The target is a HigA family addiction module antitoxin from Parasphingopyxis.

Target sequence: MSNSILAGLQPMHPGEFLRETVLPGLDESMTGIASALGLSRQSLYQIVNEKRPVTPRVALRLAKAFGNSAEFWLDMQARYDLAIEREEDAEGLARVRALAA

Starting nanobody binder, numbered sequentially along the chain: QVQLQESGGGLVQAGGSLRLSCAASAAIGKHKLWGWYRQAPGKERAAAAAATGVTRTQAADSVKGRFTISRDNAKNTVYLQMNSLKPEDTAVYYCAAGEWDKWATFYWGQGTQVTVSS

Predicted starting complex, target first:
């Protein structure tokens, strides 16, 4: 499925997307949401506060609960991680030697 | 199912302004993803300026300070104010809104052409 609604946006941690876009539209408590996902409240808060990544296990649960794909969540996490790493390791990346051609 | 209808596009000289409108057929929540995307010739459609959450908005670097989004909930309408237009702003502009209730659902308008001449 094309994810064109996110195209051109700065990469977001999936926890920010949950906190800012998804969860505010639900009429559920954080305890109710965690229960629906089969997660502890602590795990949900850590993800929503961007302290933990969305793993494949969590992505599958999110996809089931919200009717989208696990790949949507994992792609968002990967794009976020790459954006952070490009900034934080820019000098190191500049020193990487090309091994092809 | 929500339908979105853009209007306000047209031809304008560089340095000018335009205001795009997008009427929604039903209420779209102000805490969801919504805003304006554009597709220039030969390019992929991408966000020009959008609300990406309850407290967060984003804009393409090329339009920061020039484009402002807003909404009028009483009229179910969202707006894009475009100032100091440049030829590179030429594109088809689409409004979009996201709902995240039972099924992740995103709605797109049909687009309105904006052409900025030098």
């Amino acid at each position: 499925m094309s994810n064109s609604i996110l195209a051109g946006l700065q990469p977001m941690h999936p926890g920010e997307f949950l906190r800012e876009t998804v969860l505010p539209g639900l009429d559920e408590s954080m305890t109710g949401i965690a229960s629906a996902l089969g997660l502890s409240r602590q795990s949900l808060y850590q993800i929503v506060n961007e302290k933990r990544p969305v793993t494949p296990r969590v992505a599958l649960r999110l996809a089931k609960a919200f009717g989208n794909s696990a790949e949507f969540w994992l792609d968002m996490q990967a794009r976020y991680d790459l954006a952070i790493e490009r900034e934080e390791d820019a000098e190191g990346l500049a020193r990487v030697r090309a091994l092809a051609a | 199912q929500v339908q979105l209808q853009e209007s306000g596009g047209g031809l304008v000289q560089a340095g000018g302004s335009l205001r795009l409108s997008c009427a929604a057929s039903a209420a779209i929540g102000k805490h969801k993803l919504w805003g304006w995307y554009r597709q220039a010739p030969g390019k992929e459609r991408a966000a020009a300026a959008a609300a990406t959450g309850v407290t967060r908005t984003q804009a393409a670097d090329s339009v920061k300070g020039r484009f402002t989004i807003s909404r009028d909930n009483a009229k179910n309408t969202v707006y894009l104010q475009m100032n100091s237009l440049k030829p590179e702003d030429t594109a088809v502009y689409y409004c979009a809104a996201g709902e995240w209730d039972k099924w992740a659902t995103f709605y797109w308008g049909q687009g309105t052409q904006v052409t900025v001449s030098s």

All structures and outcomes are computed rather than measured, with each effect judged by comparing predicted interfaces.

## Trial 1: T52M, G53N, V54I

In the binder's CDR2, Thr52 contacts target Leu9, Met12 and Thr21, Gly53 grazes Glu20, and Val54 hydrogen-bonds to Glu20 through its backbone. What do T52M, G53N and V54I do?

Prediction: The calculation strongly disfavors them and finds no reliable binding geometry. Larger side chains may crowd this loop.

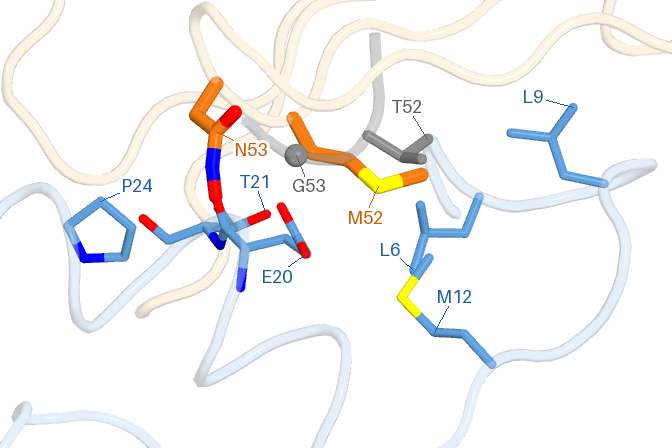
T52M and G53N near target Met12, Glu20 and Thr21, with old side chains gray, new ones orange and target residues blue. Here and below, any dashes link polar atoms that lie close in one sampled model; the description keeps to bonds found in a majority of the models.

## Trial 2: R56K, Q58Y

Binder Arg56 forms a salt bridge with target Glu16, while Gln58 lies against Leu9 and Gln10. How do R56K and Q58Y fare?

Prediction: The pair is disfavored. The binder's placement is too uncertain to show why.

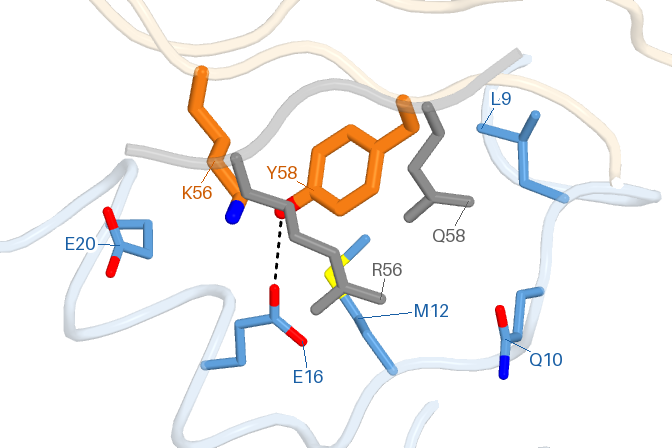
Q58Y and R56K beside target Leu9, Gln10 and Glu16.

## Trial 3: L33I, V54R, K102L

Binder Leu33 touches target Ile5, Val54 meets Glu20 and Pro24, and Lys102 skims Phe66. What follows from L33I, V54R and K102L?

Prediction: This set is disfavored, leaving no dependable contacts that could explain the result.

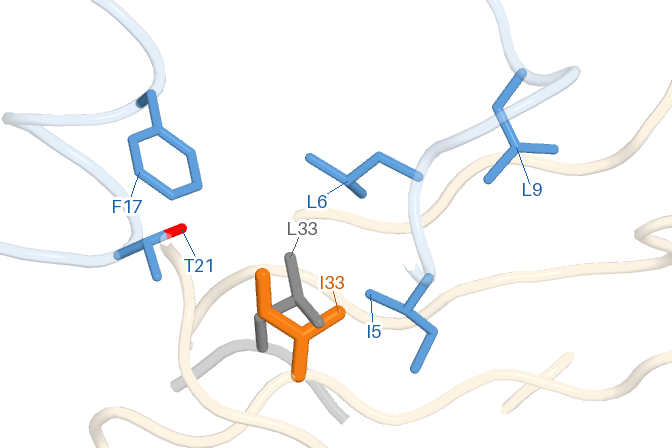
L33I near target Ile5, Leu6 and Phe17.

## Trial 4: K32E, L33N, R56K

Binder Lys32 brushes target Thr21, Leu33 rests on Ile5, and Arg56 pairs with Glu16. What happens with K32E, L33N and R56K?

Prediction: They are strongly disfavored, and the binder cannot be placed reliably. Polar Asn33 may be a poor neighbor for target Ile5.

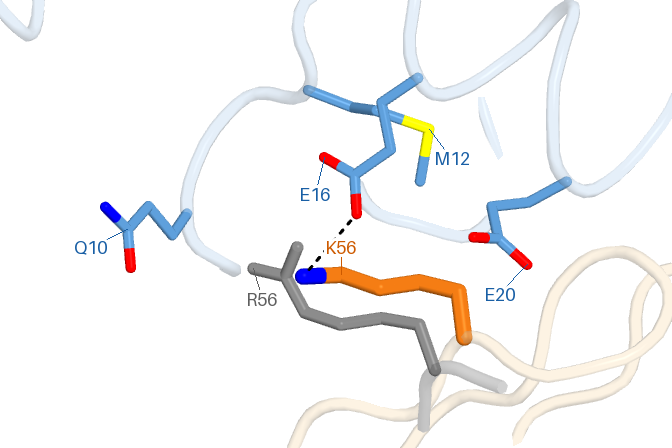
R56K near target Glu16 and Glu20.

## Trial 5: T55G, W100V, F106I

Binder Thr55 hydrogen-bonds to target Glu20, Trp100 covers Phe17, Val22 and Phe72, and Phe106 touches Ile5. What do T55G, W100V and F106I bring?

Prediction: The calculation strongly disfavors the trio, so the starting design stays. The geometry is uncertain, but shrinking two aromatics plausibly costs hydrophobic contact.

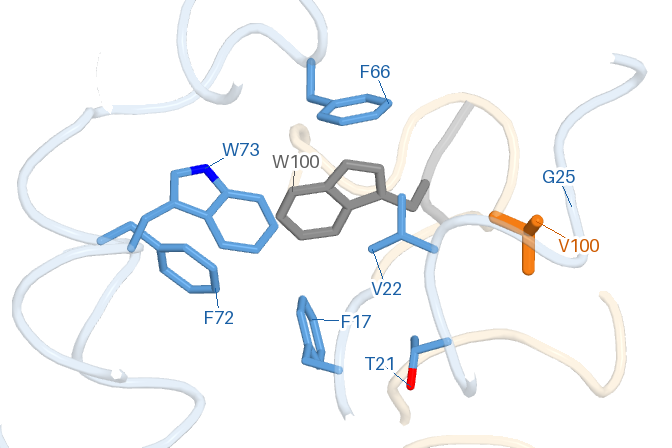
W100V near target Phe17, Val22 and Phe72.

## Trial 6: L33W, E99R, A104I

Binder Leu33 touches only target Ile5, Glu99 has no steady partner, and Ala104 meets Asn68 and the Phe66 backbone. How do L33W, E99R and A104I compare?

Prediction: Strongly favored, they give the best design so far. Trp33 spans target Ile5, Leu6, Leu9, Met12 and Phe17. Ile104 keeps the backbone hydrogen bond and adds packing against target Val22, Phe66 and Trp73, while Arg99 finds no steady partner. Fuller hydrophobic coverage probably explains the gain, though no mutation is tested alone.

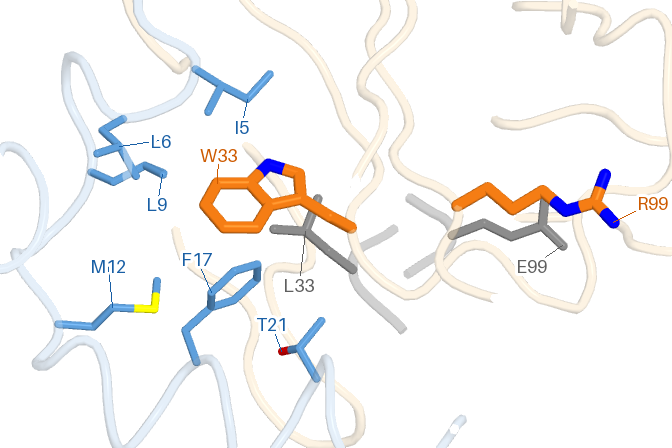
L33W and E99R, shown with target Ile5, Leu9, Met12 and Phe17.

## Trial 7: K102I, W103H, I104Y

Binder Lys102 grazes target Phe66, Trp103 rests on Gly67, and Ile104 sits among Val22, Phe66 and Trp73. What about K102I, W103H and I104Y?

Prediction: The calculation disfavors them. Tyr104 retains the backbone bond but loses that hydrophobic packing, and His103 scarcely reaches target Gly67. A flat ring may fit position 104 less well than a branched chain.

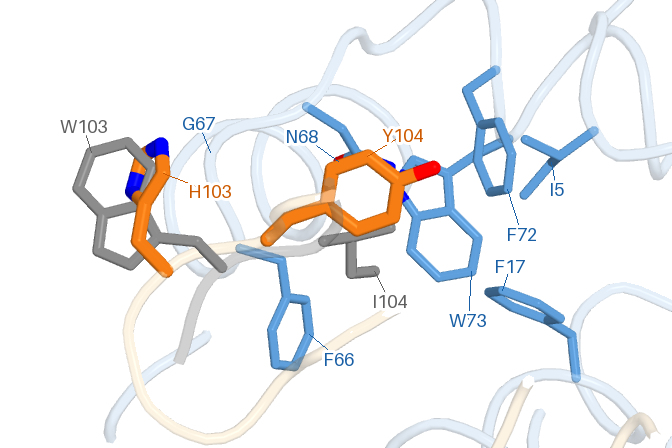
I104Y and W103H beside target Phe66, Gly67 and Asn68.

## Trial 8: A50Q, R56F

Binder Ala50 just reaches target Leu9, and Arg56 pairs with Glu16. What is the effect of A50Q and R56F?

Prediction: Together they are strongly disfavored. Gln50 presses on target Leu9, Phe56 forfeits the salt bridge, and the binder shifts, with Trp33 losing target Leu9 and Met12. Bulk at position 50 may push the surfaces apart.

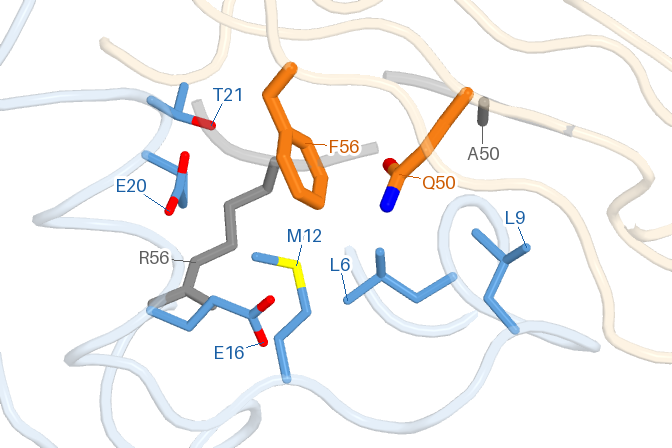
R56F and A50Q near target Leu9, Met12 and Glu16, with the old binder overlaid on the new pose.

## Trial 9: V54N, T55K, F106M

Binder Val54 and Thr55 now only skim target Glu20, while Phe106 contacts Ile5 and Phe72. Where do V54N, T55K and F106M lead?

Prediction: The result is strongly disfavored. Asn54 and Lys55 make no lasting contact, Met106 loses target Phe72, and the binder moves. The ring at 106 may help seat it.

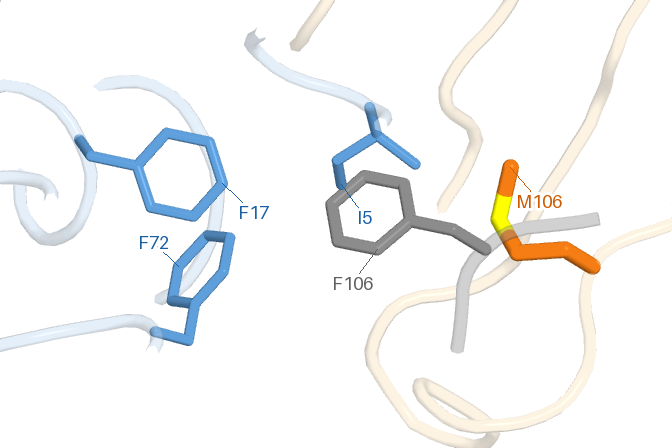
F106M near target Ile5, Phe17 and Phe72.

## Trial 10: R56F, A96I, D101E

Binder Arg56 pairs with target Glu16, Ala96 brushes Ile5, and Asp101 lacks a steady partner. How do R56F, A96I and D101E fare?

Prediction: They are disfavored. Phe56 lies against target Glu16 and Glu20 without a complementary charge, and Thr52 loses target Leu9 and Met12. Ile96 and Glu101 add no contact, so these losses probably go uncompensated.

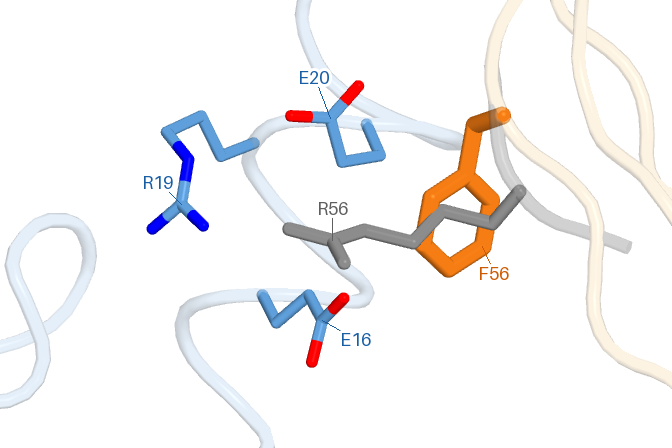
R56F beside target Glu16, Arg19 and Glu20.

## Trial 11: R56K, Q58Y, W103A

Binder Arg56 pairs with target Glu16, Gln58 contacts Leu9 and Gln10, and Trp103 touches Gly67. What do R56K, Q58Y and W103A do?

Prediction: The calculation favors them, and all are carried forward. Lys56 keeps the salt bridge, Ala103 still touches target Gly67, and Tyr58 covers target Leu9 and Met12 while hydrogen-bonding to Glu16. Tyrosine seems suited to this partly oily, partly charged surface. Since R56K with Q58Y is disfavored in trial 2, the difference presumably lies in W103A or the mutations from trial 6.

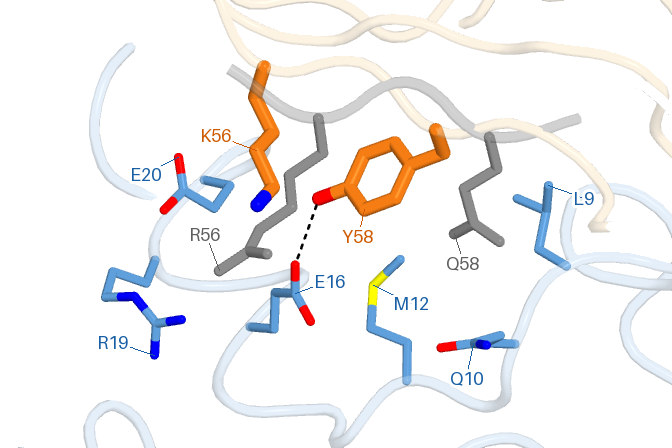
Q58Y and R56K beside target Leu9, Met12 and Glu16.

## Trial 12: W33L, W100S, I104S

Binder Trp33 covers target Leu6, Leu9, Met12 and Phe17, Trp100 touches Thr21, and Ile104 meets Val22, Phe66 and Trp73. What comes of W33L, W100S and I104S?

Prediction: This combination is strongly disfavored. Leu33 reaches only target Thr21, and Ser100 disengages. Ser104 contacts target Asn68 and Phe72 but loses the backbone bond to Phe66. Reduced hydrophobic burial is the likely cause.

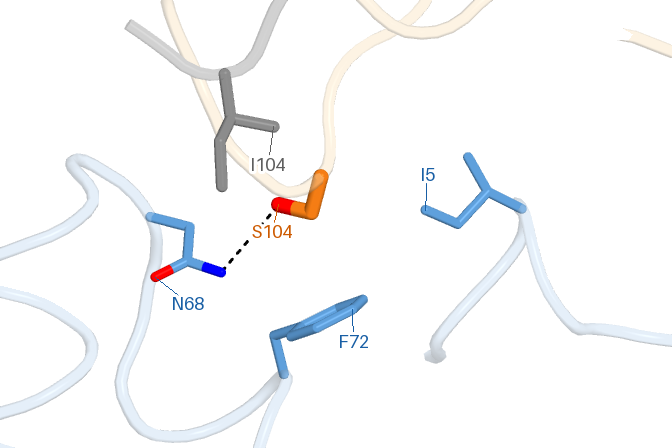
I104S near target Asn68 and Phe72, with the old binder overlaid on the new pose.

## Trial 13: T55G, G98L

Neither Thr55 nor Gly98 of the binder now contacts the target steadily. Do T55G and G98L matter?

Prediction: The pair is favored and joins the best design so far. Leu98 reaches target Phe17, while Gly55 stays out of contact. Binder Lys32 gains a hydrogen bond to the target Pro24 backbone, though Lys56 loses its salt bridge. Leucine may fill a gap, and glycine may let CDR2 adjust.

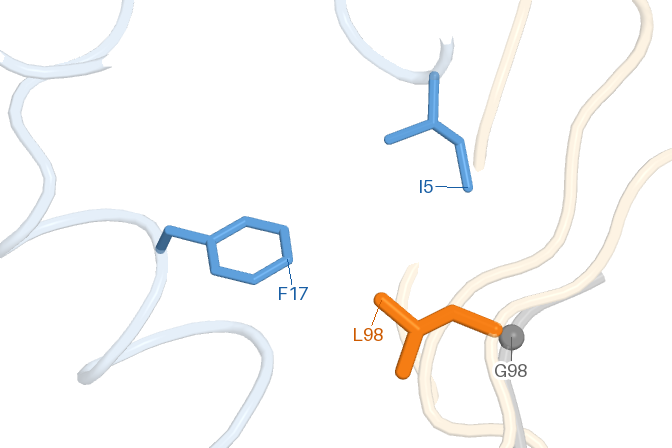
G98L near target Ile5 and Phe17.

## Trial 14: Y58F, I104T, F106R

Binder Tyr58 hydrogen-bonds to target Glu16, Ile104 holds Phe66 and Asn68, and Phe106 rests on Ile5. What happens with Y58F, I104T and F106R?

Prediction: The calculation strongly disfavors them. Phe58 keeps target Leu9 and Met12 but lacks the hydroxyl for Glu16. Thr104 and Arg106 lose steady contact and the binder shifts, suggesting that polar groups suit this hydrophobic region poorly.

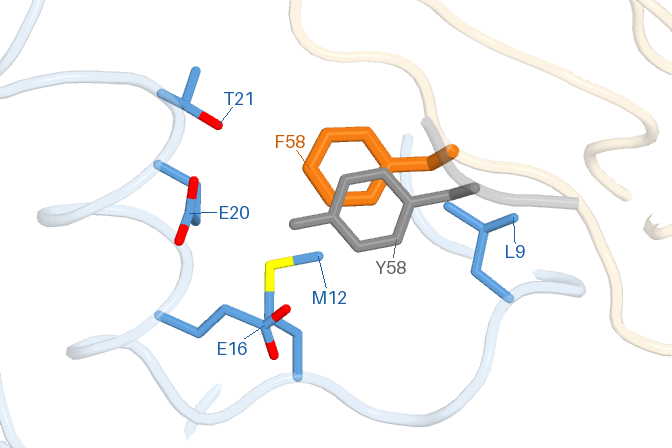
Y58F beside target Leu9, Met12 and Glu16.

## Trial 15: Y58S, F106N

Binder Tyr58 spans target Leu9, Met12 and Glu16, and Phe106 touches Ile5. How do Y58S and F106N compare?

Prediction: They come out disfavored. Ser58 retains only target Leu9, and Asn106 hardly reaches Ile5. Binder Lys56 regains its salt bridge, apparently too little to replace the aromatic packing.

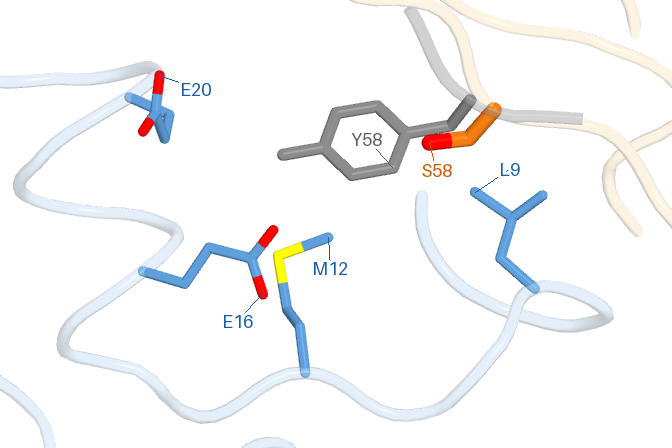
Y58S beside target Leu9, Met12 and Glu16.

## Trial 16: I28V, K32L, W100L

Binder Ile28 has no steady partner, Lys32 hydrogen-bonds to the target backbone at Val22 and Pro24, and Trp100 now lies on target Leu26 and Phe66. What do I28V, K32L and W100L change?

Prediction: The outcome is about even, and the mutations are not kept. Val28 stays out of contact and both leucines only graze the target, so the lost contacts may contribute little.

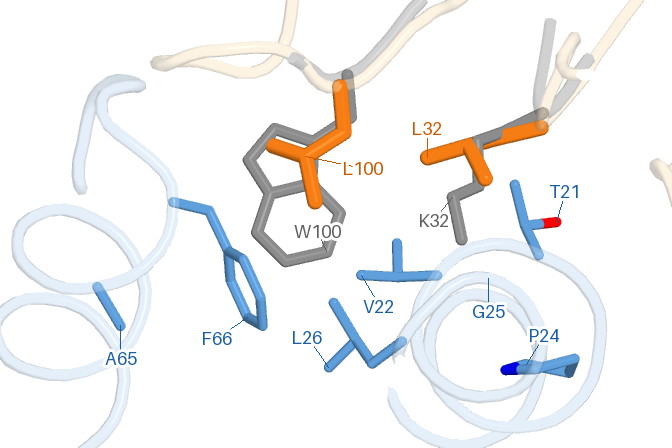
K32L and W100L near target Thr21, Pro24, Leu26 and Phe66.

## Trial 17: K32L, W100L

With binder Lys32 and Trp100 making those same contacts, what do K32L and W100L do without I28V?

Prediction: Neither favored nor disfavored, they are not kept. Both leucines again make only glancing contact, and I28V seems unlikely to be masking an effect in trial 16.

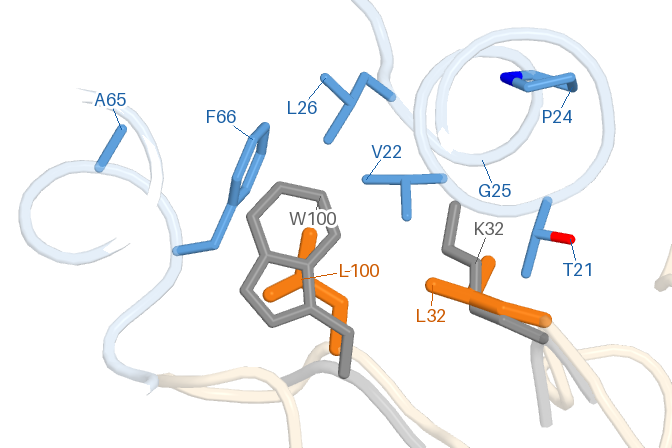
K32L and W100L near target Val22, Gly25, Leu26 and Phe66.

## The final design

The overall best comes from trial 13 and carries L33W, T55G, R56K, Q58Y, G98L, E99R, W103A and A104I. The calculation strongly favors it over the start and predicts its interface confidently.

Final sequence: QVQLQESGGGLVQAGGSLRLSCAASAAIGKHKWWGWYRQAPGKERAAAAAATGVGKTYAADSVKGRFTISRDNAKNTVYLQMNSLKPEDTAVYYCAALRWDKAITFYWGQGTQVTVSS

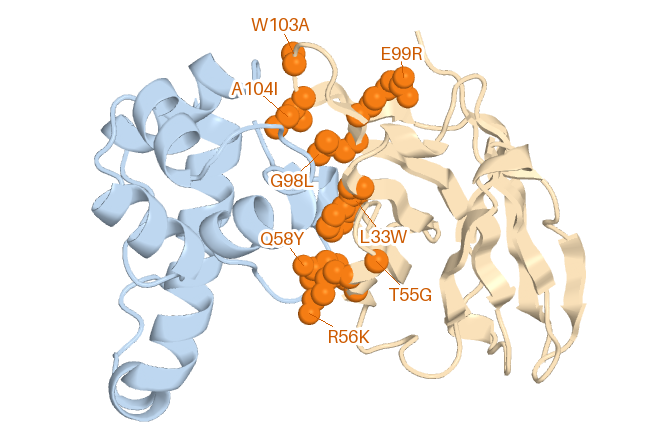
The final complex, with the target pale blue, the binder pale orange and side chains that differ from the start as orange spheres.

## What the predictions favor

Because mutations come in groups, preferences at single positions are inferences. Chiefly, the predictions favor covering the target's hydrophobic surface: a large aromatic at binder position 33 for target Ile5, Leu6, Leu9, Met12 and Phe17, leucine at 98 for Phe17, isoleucine at 104 for Phe66, and phenylalanine at 106 for Ile5. Binder Tyr58 combines packing with a hydrogen bond to target Glu16. Framework Tyr37 and Ala47, never varied, bond to the target backbone.

The binder appears not to need tryptophan at 103, and the final design tolerates leucines at 32 and 100. Position 56 is arginine or lysine in every favored design, although its salt bridge does not always persist.

The predictions argue against combinations with smaller or polar residues at 33 and 106, serine, threonine or tyrosine at 104, phenylalanine at 56, added bulk at 50, 52 and 53, or loss of the ring or hydroxyl of Tyr58.